A phenylalanine in a beta strand, with a pair of isoleucines just before it, marks this site on the target, a bacterial DUF6036 domain-containing protein. The binder is an 80-residue minibinder. All structures and outcomes here come from a computational prediction, so real binding may behave differently.

Target sequence: MLNRLKDVFESFQKHEVRYIVIGGIAAVLYGVPRATFDLDILIEASPENTQHLLDALLDAGIGTASLTNVDEILSNEITIFKDRVRIDVQTSTPGLRFQDAWNRRTTLEYQGQSFYVVSREDLISSKKAAGRDVDLHDVRLLQLPIKEDDV

Starting binder: MEMEIEKKGGTYKVEIEFKKDENGREKINYKFYDEDGDELFKVAYLFNDPNISLDNEESVKEIEEEAEKEFDYYYYFYLR

The predicted pose of the binder on its target:
């Protein structure tokens, strides 16, 4: 699944998109062993960054990006691109301000691609607040001592 | 279309709008309301799957399940 996202992350870097990976992919990147199918990102909700996002998605072959525009994305809390992969773009997420999360962001690497990820602490806090069984399971794993890896 | 989500302490309305563009690409807009009828948050769902339609019972079930999933995830944040 993460290999299918490489072009997306490369395009985000090329187009200078301000984004933070959150949710299940962030947990996997911190070593939680589970499959996940969705990329969840929080973006800076500015017209300029949102245009960069749309350009990046189209360049990465996410053709559903042509169904929307900057104003529509900014008018919604969540825009979901169900394409060759599923990408959930949040312009806000309760309990986490973009600028604060951005300042605390971690840069992680997977198979040679670097990308911005929510801090471990912010991820734990977000999942505790969500409270679903899968989220609380992730919290338990995120709080365990994990053997060191290259990320 | 509309659906209701039942939670402890109340019933919450979701408005669901299905649209197709001229190329057959589809958009679903979900609008979630609190118990007082005020808007809580909105989700746009963009997809390219011609098999999803409101005439298909399985598609309607999937659309409603997605609405419940998004409500369950975000409800605590917008009402707390």
């Amino acid at each position: 699944m993460l290999n299918r996202l490489k072009d997306v992350f490369e395009s985000f870097q090329k187009h200078e998109v301000r984004y933070i990976v959150i949710g299940g992919i962030a947990a996997v990147l911190y070593g939680v062993p589970r499959a996940t199918f969705d990329l969840d990102i929080l973006i800076e909700a500015s017209p300029e960054n949102t245009q960069h996002l749309l350009d990046a998605l189209l360049d990465a072959g996410i053709g559903t990006a042509s169904l929307t525009n900057v104003d529509e994305i900014l008018s919604n809390e969540i825009t979901i691109f169900k394409d060759r992969v599923r990408i959930d773009v949040q312009t806000s997420t309760p309990g986490l301000r973009f600028q604060d999360a951005w300042n605390r962001r971690t840069t992680l690497e997977y198979q040679g691609q670097s990308f911005y990820v929510v801090s471990r602490e912010d991820l734990i806090s977000s999942k505790k607040a969500a409270g679903r069984d899968v989220d609380l399971h992730d919290v338990r794993l995120l709080q365990l001592p994990i053997k060191e890896d290259d990320v | 279309m509309e659906m209701e989500i039942e939670k402890k302490g109340g019933t919450y309305k979701v408005e669901i709008e299905f649209k197709k563009d001229e190329n057959g690409r589809e958009k679903i807009n979900y609008k979630f309301y609190d118990e007082d009828g005020d808007e809580l948050f909105k989700v746009a769902y963009l997809f390219n799957d011609p098999n999803i339609s409101l005439d298909n019972e399985e598609s309607v079930k999937e659309i409603e399940e997605e609405a419940e999933k998004e409500f369950d995830y975000y409800y605590y944040f917008y009402l707390r």

The binder's fourth strand pairs backbone to backbone with the target from Glu77 to Lys82, a stretch that includes Ile78, Ile80 and Phe81. On one side, the binder's third strand meets the target's Leu67 and Glu72. On the other, its helix reaches the target's Arg86, Pro94 and Arg132. Each variant is compared with the reference, meaning the best design so far.

### Variant 1: F47L

Binder Phe47, on the fourth strand, rests against target Lys82. With leucine here, the modelled interaction gets stronger, and this variant becomes the reference. Leu47 keeps the Lys82 contact. Elsewhere, binder Tyr76 picks up target Arg132, while binder Tyr74 loses target Ile78 and Gln90. The ring seems dispensable, though these mixed shifts do not clearly explain the gain.

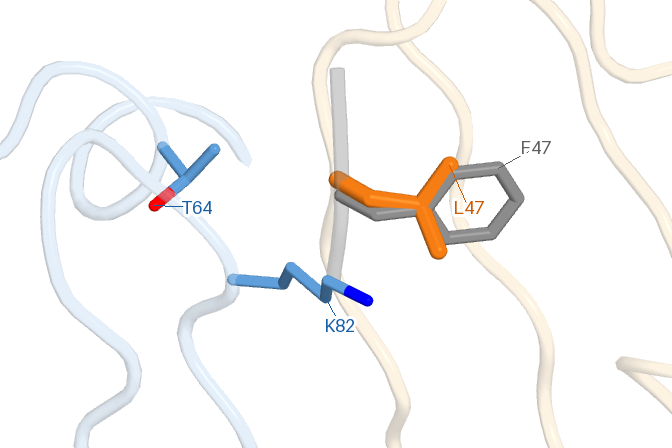
F47L beside target Thr64 and Lys82, with the old side chain in gray, the new one in orange and target residues in blue. Only one of the repeated predictions is pictured each time, with dashes for its possible hydrogen bonds; the text goes by what most predictions agree on, which may be fewer bonds.

### Variant 2: K42I

On the same strand, binder Lys42 lies against target Ser75 and Asn76 and hydrogen-bonds through its backbone to Glu77. Isoleucine makes the modelled interaction far weaker. The binder takes a different pose, with Ile42 touching target Glu72, Asn76 and Thr79 and pairing with Ile78 and Ile80. This suggests that the strands slip out of register, perhaps because a branched hydrophobe suits the original polar surroundings poorly.

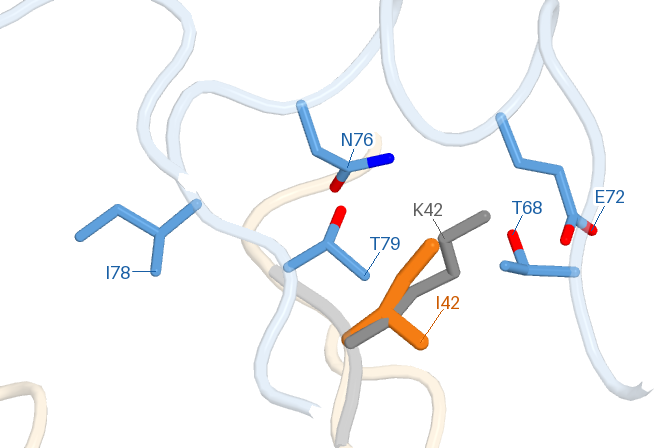
K42I with target Glu72, Asn76, Ile78 and Thr79, the old binder overlaid on the new pose.

### Variant 3: L46E

Binder Leu46 nestles among target Leu67, Thr68, Thr79 and Phe81, while its backbone pairs with Ile80 and Lys82. The predicted interaction is much weaker with glutamate. The pose changes, leaving Glu46 paired with Lys82 but close to the like charge of target Asp83. The cost of burying a carboxylate in a largely nonpolar pocket is the likely cause.

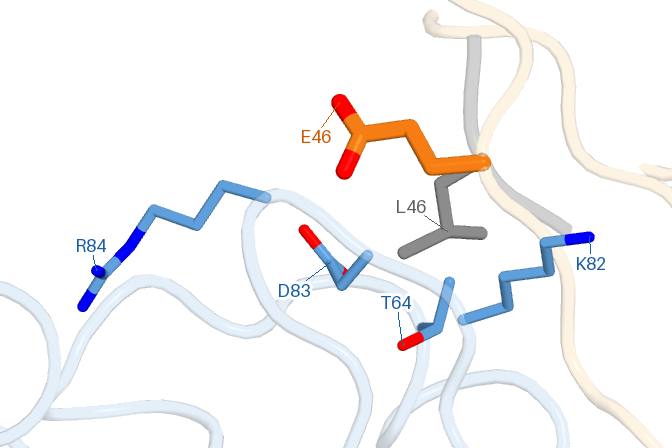
L46E with target Lys82, Asp83 and Arg84, the old binder overlaid on the new pose.

### Variant 4: L46A

This mutation trims the same leucine, in its pocket by target Leu67 and Phe81, to a methyl group. The modelled interaction weakens. Ala46 keeps the backbone pairing and touches target Thr64, Leu67 and Phe81, but no longer reaches Thr68 or Thr79. It probably leaves the pocket underfilled.

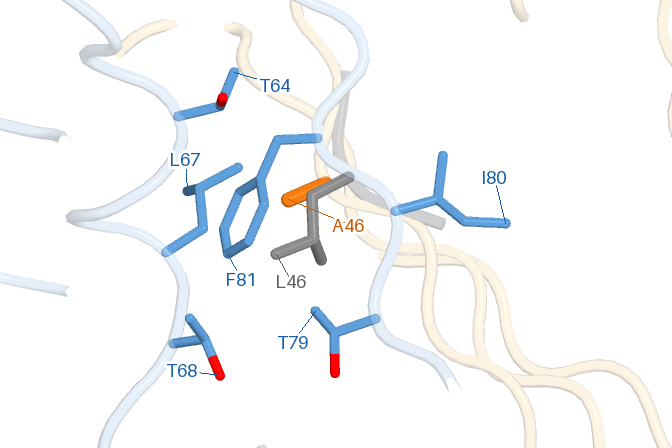
L46A among target Thr64, Leu67, Thr68, Thr79 and Phe81.

### Variant 5: L46Y

Tyrosine now takes the place of Leu46 between target Leu67, Thr68, Thr79 and Phe81. The result is a weaker modelled interaction. Tyr46 retains those neighbours and adds hydrogen bonds to target Thr68 and Glu72, yet binder Lys27, Ala44 and Leu47 lose contacts. The larger ring may fit only at the expense of the surrounding interface.

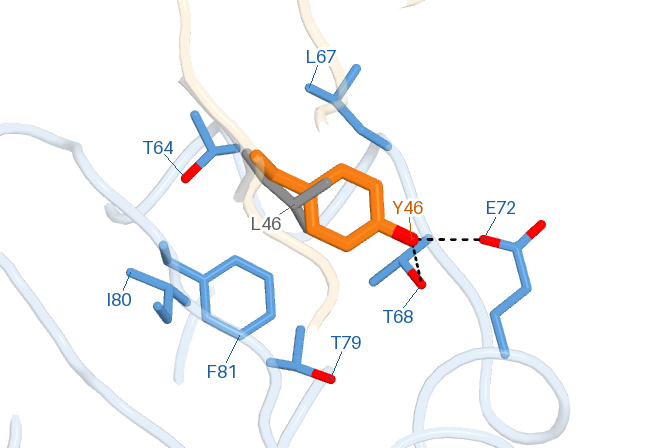
L46Y among target Leu67, Thr68, Glu72, Thr79 and Phe81.

### Variant 6: F77N

Phe77, on the binder's helix, covers target Pro94, Gly95, Ala129 and Ala130. Asparagine leaves the modelled interaction about the same, and the reference stands. Asn77 still touches Pro94 and Ala130, so the ring's wider coverage apparently adds little.

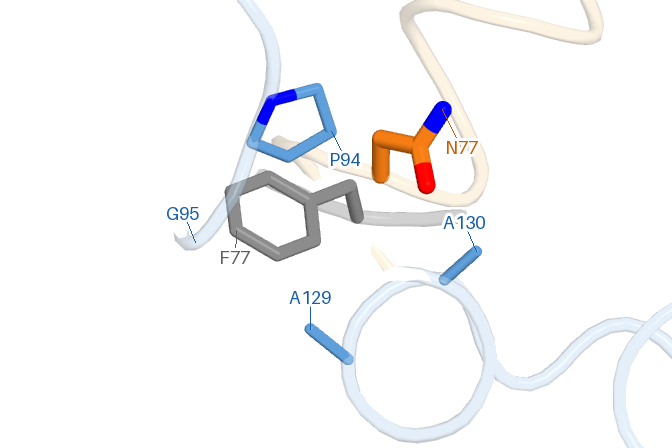
F77N near target Pro94, Gly95, Ala129 and Ala130.

### Variant 7: R25Y

From the third strand, binder Arg25 leans on target Leu67 and hydrogen-bonds to Ser66 and the Gly63 backbone. Predicted strength hardly changes with tyrosine, which is not carried forward. Tyr25 lies against Gly63 and Leu67 without those hydrogen bonds, and binder Leu47 loses target Lys82. Packing by the ring may offset the losses.

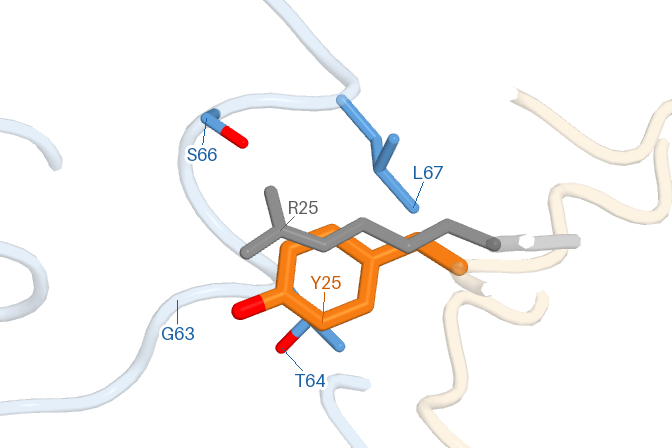
R25Y beside target Gly63, Thr64, Ser66 and Leu67.

### Variant 8: A44Y

Binder Ala44 sits in the middle of the paired strand, touching target Thr79 and making backbone hydrogen bonds to Ile78 and Ile80. With tyrosine, the modelled interaction gets far weaker. The pairing survives, and the ring reaches target Asn76 and hydrogen-bonds to Glu72, but binder Glu62 loses its salt bridge to target Lys82. Bulk here may strain the overall fit, a reminder that added contacts need not mean a better design.

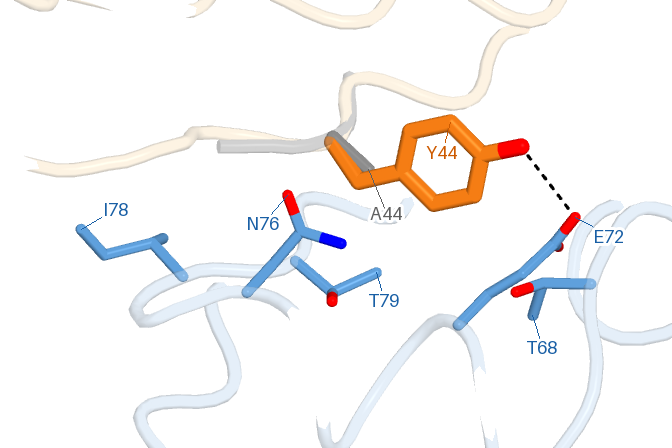
A44Y with target Glu72, Asn76, Ile78 and Thr79.

### Variant 9: K27M

Lys27, on the binder's third strand, forms a salt bridge with target Glu72 and a hydrogen bond to the Leu67 backbone. Methionine weakens the modelled interaction. In a changed pose, Met27 touches target Thr64 and Leu67 and makes neither polar link. Since methionine has a similar shape, the missing charged tip is the likely cause.

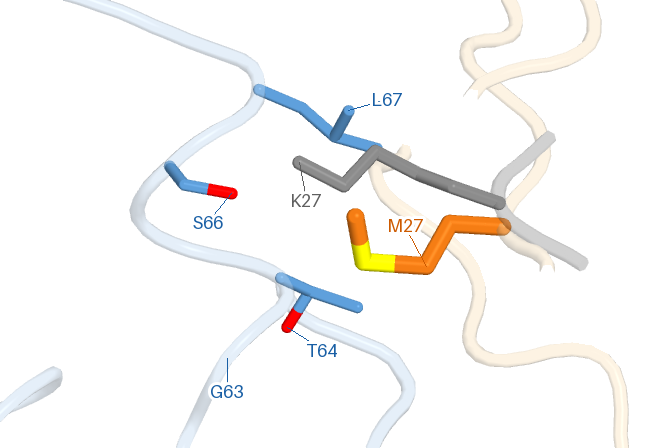
K27M near target Thr64 and Leu67, the old binder overlaid on the new pose.

### Variant 10: Y73W

On the helix, binder Tyr73 hydrogen-bonds to target Thr93 and fits against Pro94, Ala130 and Arg132. The predicted interaction comes out weaker with tryptophan. Trp73 keeps only Pro94, and the salt bridge from binder Lys69 to target Asp38 disappears. The larger ring system probably cannot settle into the same space.

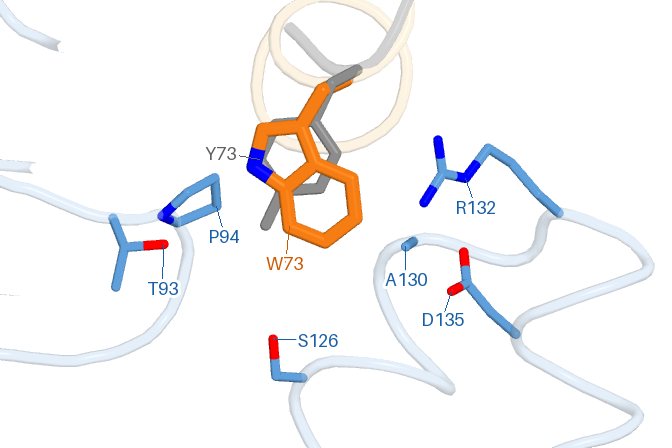
Y73W with target Thr93, Pro94, Ala130 and Arg132.

### Variant 11: K27I

Isoleucine replaces the lysine that links to target Glu72 and the Leu67 backbone. The modelled interaction weakens sharply. Like methionine, Ile27 touches target Thr64 and Leu67 in an altered pose. Both results point to the lost amino group, and the shorter, branched side chain may fit even less well.

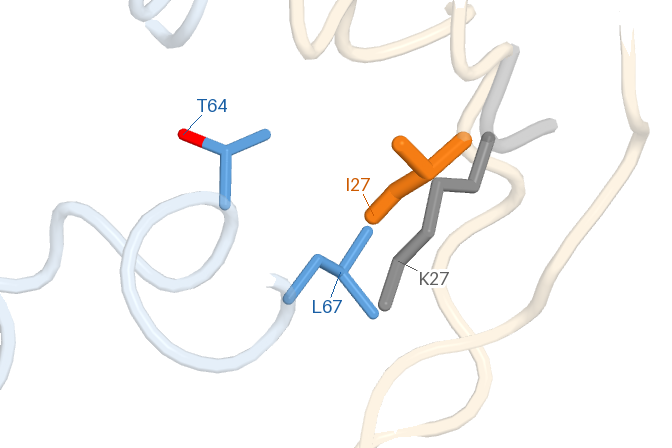
K27I beside target Thr64 and Leu67, the old binder overlaid on the new pose.

### Variant 12: F41H

Binder Phe41 lies against target Glu77 at one end of the strand pairing. Histidine gives a far weaker modelled interaction. His41 keeps the contact and adds a hydrogen bond to Glu77, but binder Glu62 and Lys69 lose their salt bridges to target Lys82 and Asp38. The local contacts do not explain the drop; possibly phenylalanine helps position the binder's helix.

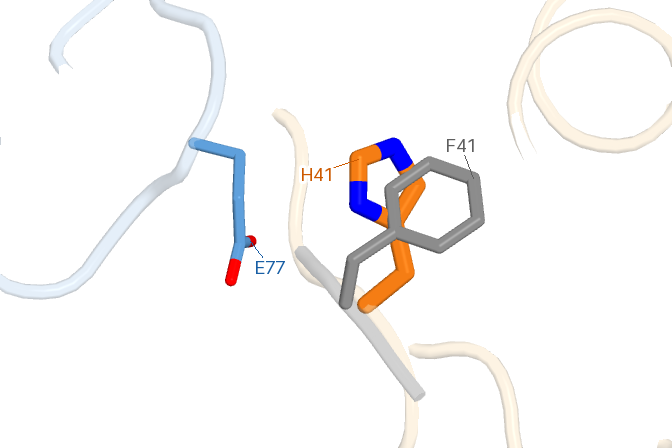
F41H next to target Glu77.

### Variant 13: E26R

Binder Glu26, on the third strand, only grazes target Leu67. Reversing its charge strengthens the modelled interaction, so E26R joins F47L in the reference. Arg26 is just as peripheral, but binder Arg25 and Leu46 now reach target Thr64, and binder Lys42 trades a hydrogen bond to target Glu77 for one to Ser75. The benefit looks indirect, perhaps from a small shift of the sheet or a better charge match with an acidic target.

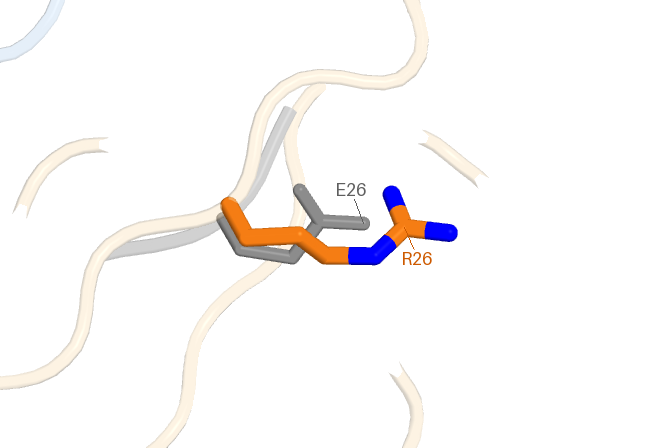
E26R, with no target residue close enough to be drawn.

### Variant 14: E62D

Glu62, on the binder's helix, forms a salt bridge with target Lys82. Shortening it to aspartate makes the modelled interaction weaker. Asp62 has no consistent target contact, and binder Glu66 comes away from target Ile80. The charge is unchanged, so reach seems to be what matters.

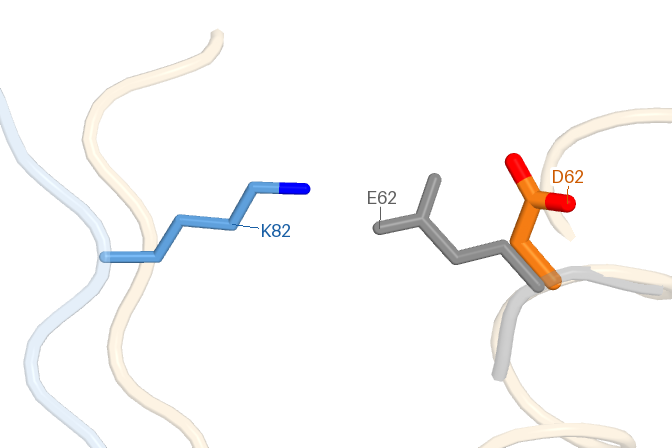
E62D with target Lys82.

### Variant 15: V43D

Binder Val43, on the paired strand, sits against target Ile78. The modelled interaction is far weaker with aspartate. The binder can no longer be placed with confidence, so no new contacts can be assigned. A charge against that hydrophobic side chain is probably costly, and aspartate is also a poor strand former.

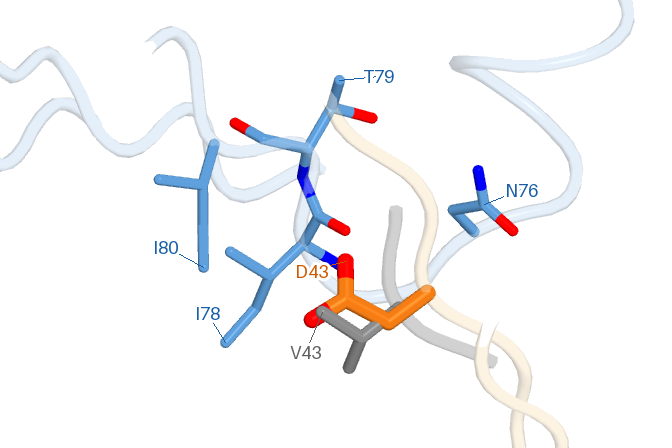
V43D overlaid on the earlier design's pose, with target Asn76, Ile78, Thr79 and Ile80.

### Variant 16: F77W

In the current reference, binder Phe77 touches target Pro94 and Ala129. Tryptophan makes no appreciable difference to the modelled interaction, and phenylalanine stays. Trp77 also covers target Gly95 and Ala130. As with asparagine, the extent of contact here seems to matter little.

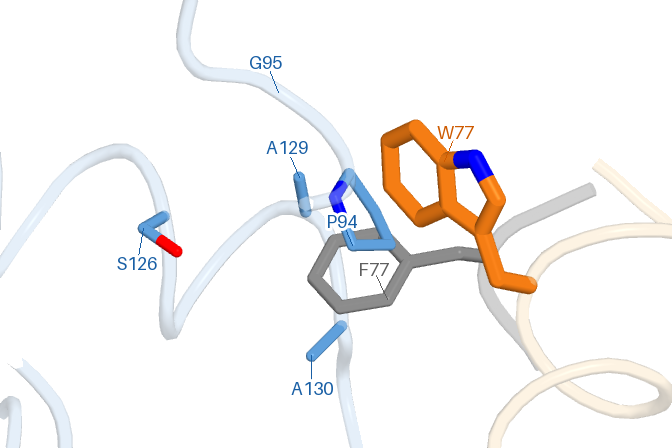
F77W near target Pro94, Gly95, Ala129 and Ala130.

### Variant 17: Y76Q

Binder Tyr76, on the helix, rests on target Arg132. With glutamine the modelled interaction gets stronger, and the mutation is kept. Gln76 merely brushes the target from Ala129 to Arg132. Among other shifts, binder Tyr73 gains a hydrogen bond to target Gln90, and binder Glu70 meets target Ile80. Removing the ring may let the helix seat better.

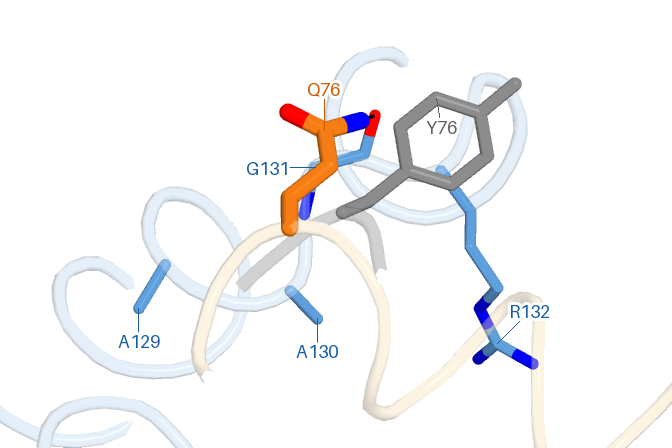
Y76Q beside target Ala129, Ala130, Gly131 and Arg132.

### What the predictions favor

The best design is E26R/F47L/Y76Q, with a confidently predicted interface and a modelled interaction far stronger than that of the starting binder.

Final sequence: MEMEIEKKGGTYKVEIEFKKDENGRRKINYKFYDEDGDELFKVAYLLNDPNISLDNEESVKEIEEEAEKEFDYYYQFYLR

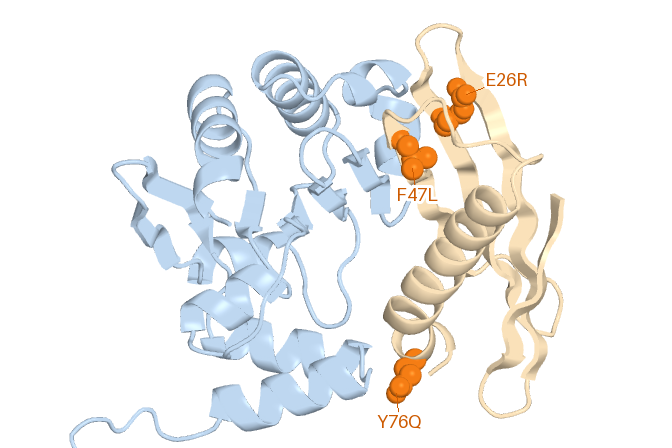
The final complex, with the target in pale blue, the binder in pale orange and the side chains of E26R/F47L/Y76Q as orange spheres.

The predictions favor a binder strand paired with the target from Glu77 to Lys82, carrying closely fitted side chains: Phe41 against target Glu77, Lys42 by Ser75 and Asn76, nonpolar Val43 on Ile78, small Ala44 over Thr79, and mid-sized Leu46 in the pocket by Leu67 and Phe81. Long charged side chains flank this core, with binder Lys27 reaching target Glu72 and binder Glu62 reaching target Lys82. At binder position 73, near target Pro94, tyrosine is preferred to tryptophan.

There is more freedom at the edges. Binder positions 25 and 77 tolerate the replacements tried, while Arg26, Leu47 and Gln76 improve the prediction without gaining close contacts of their own. The changes to avoid, as modelled, are acids at 43 or 46, bulk at 44, a much smaller or larger residue at 46, histidine at 41, a shorter acid at 62, and hydrophobic replacements for the lysines at 27 and 42.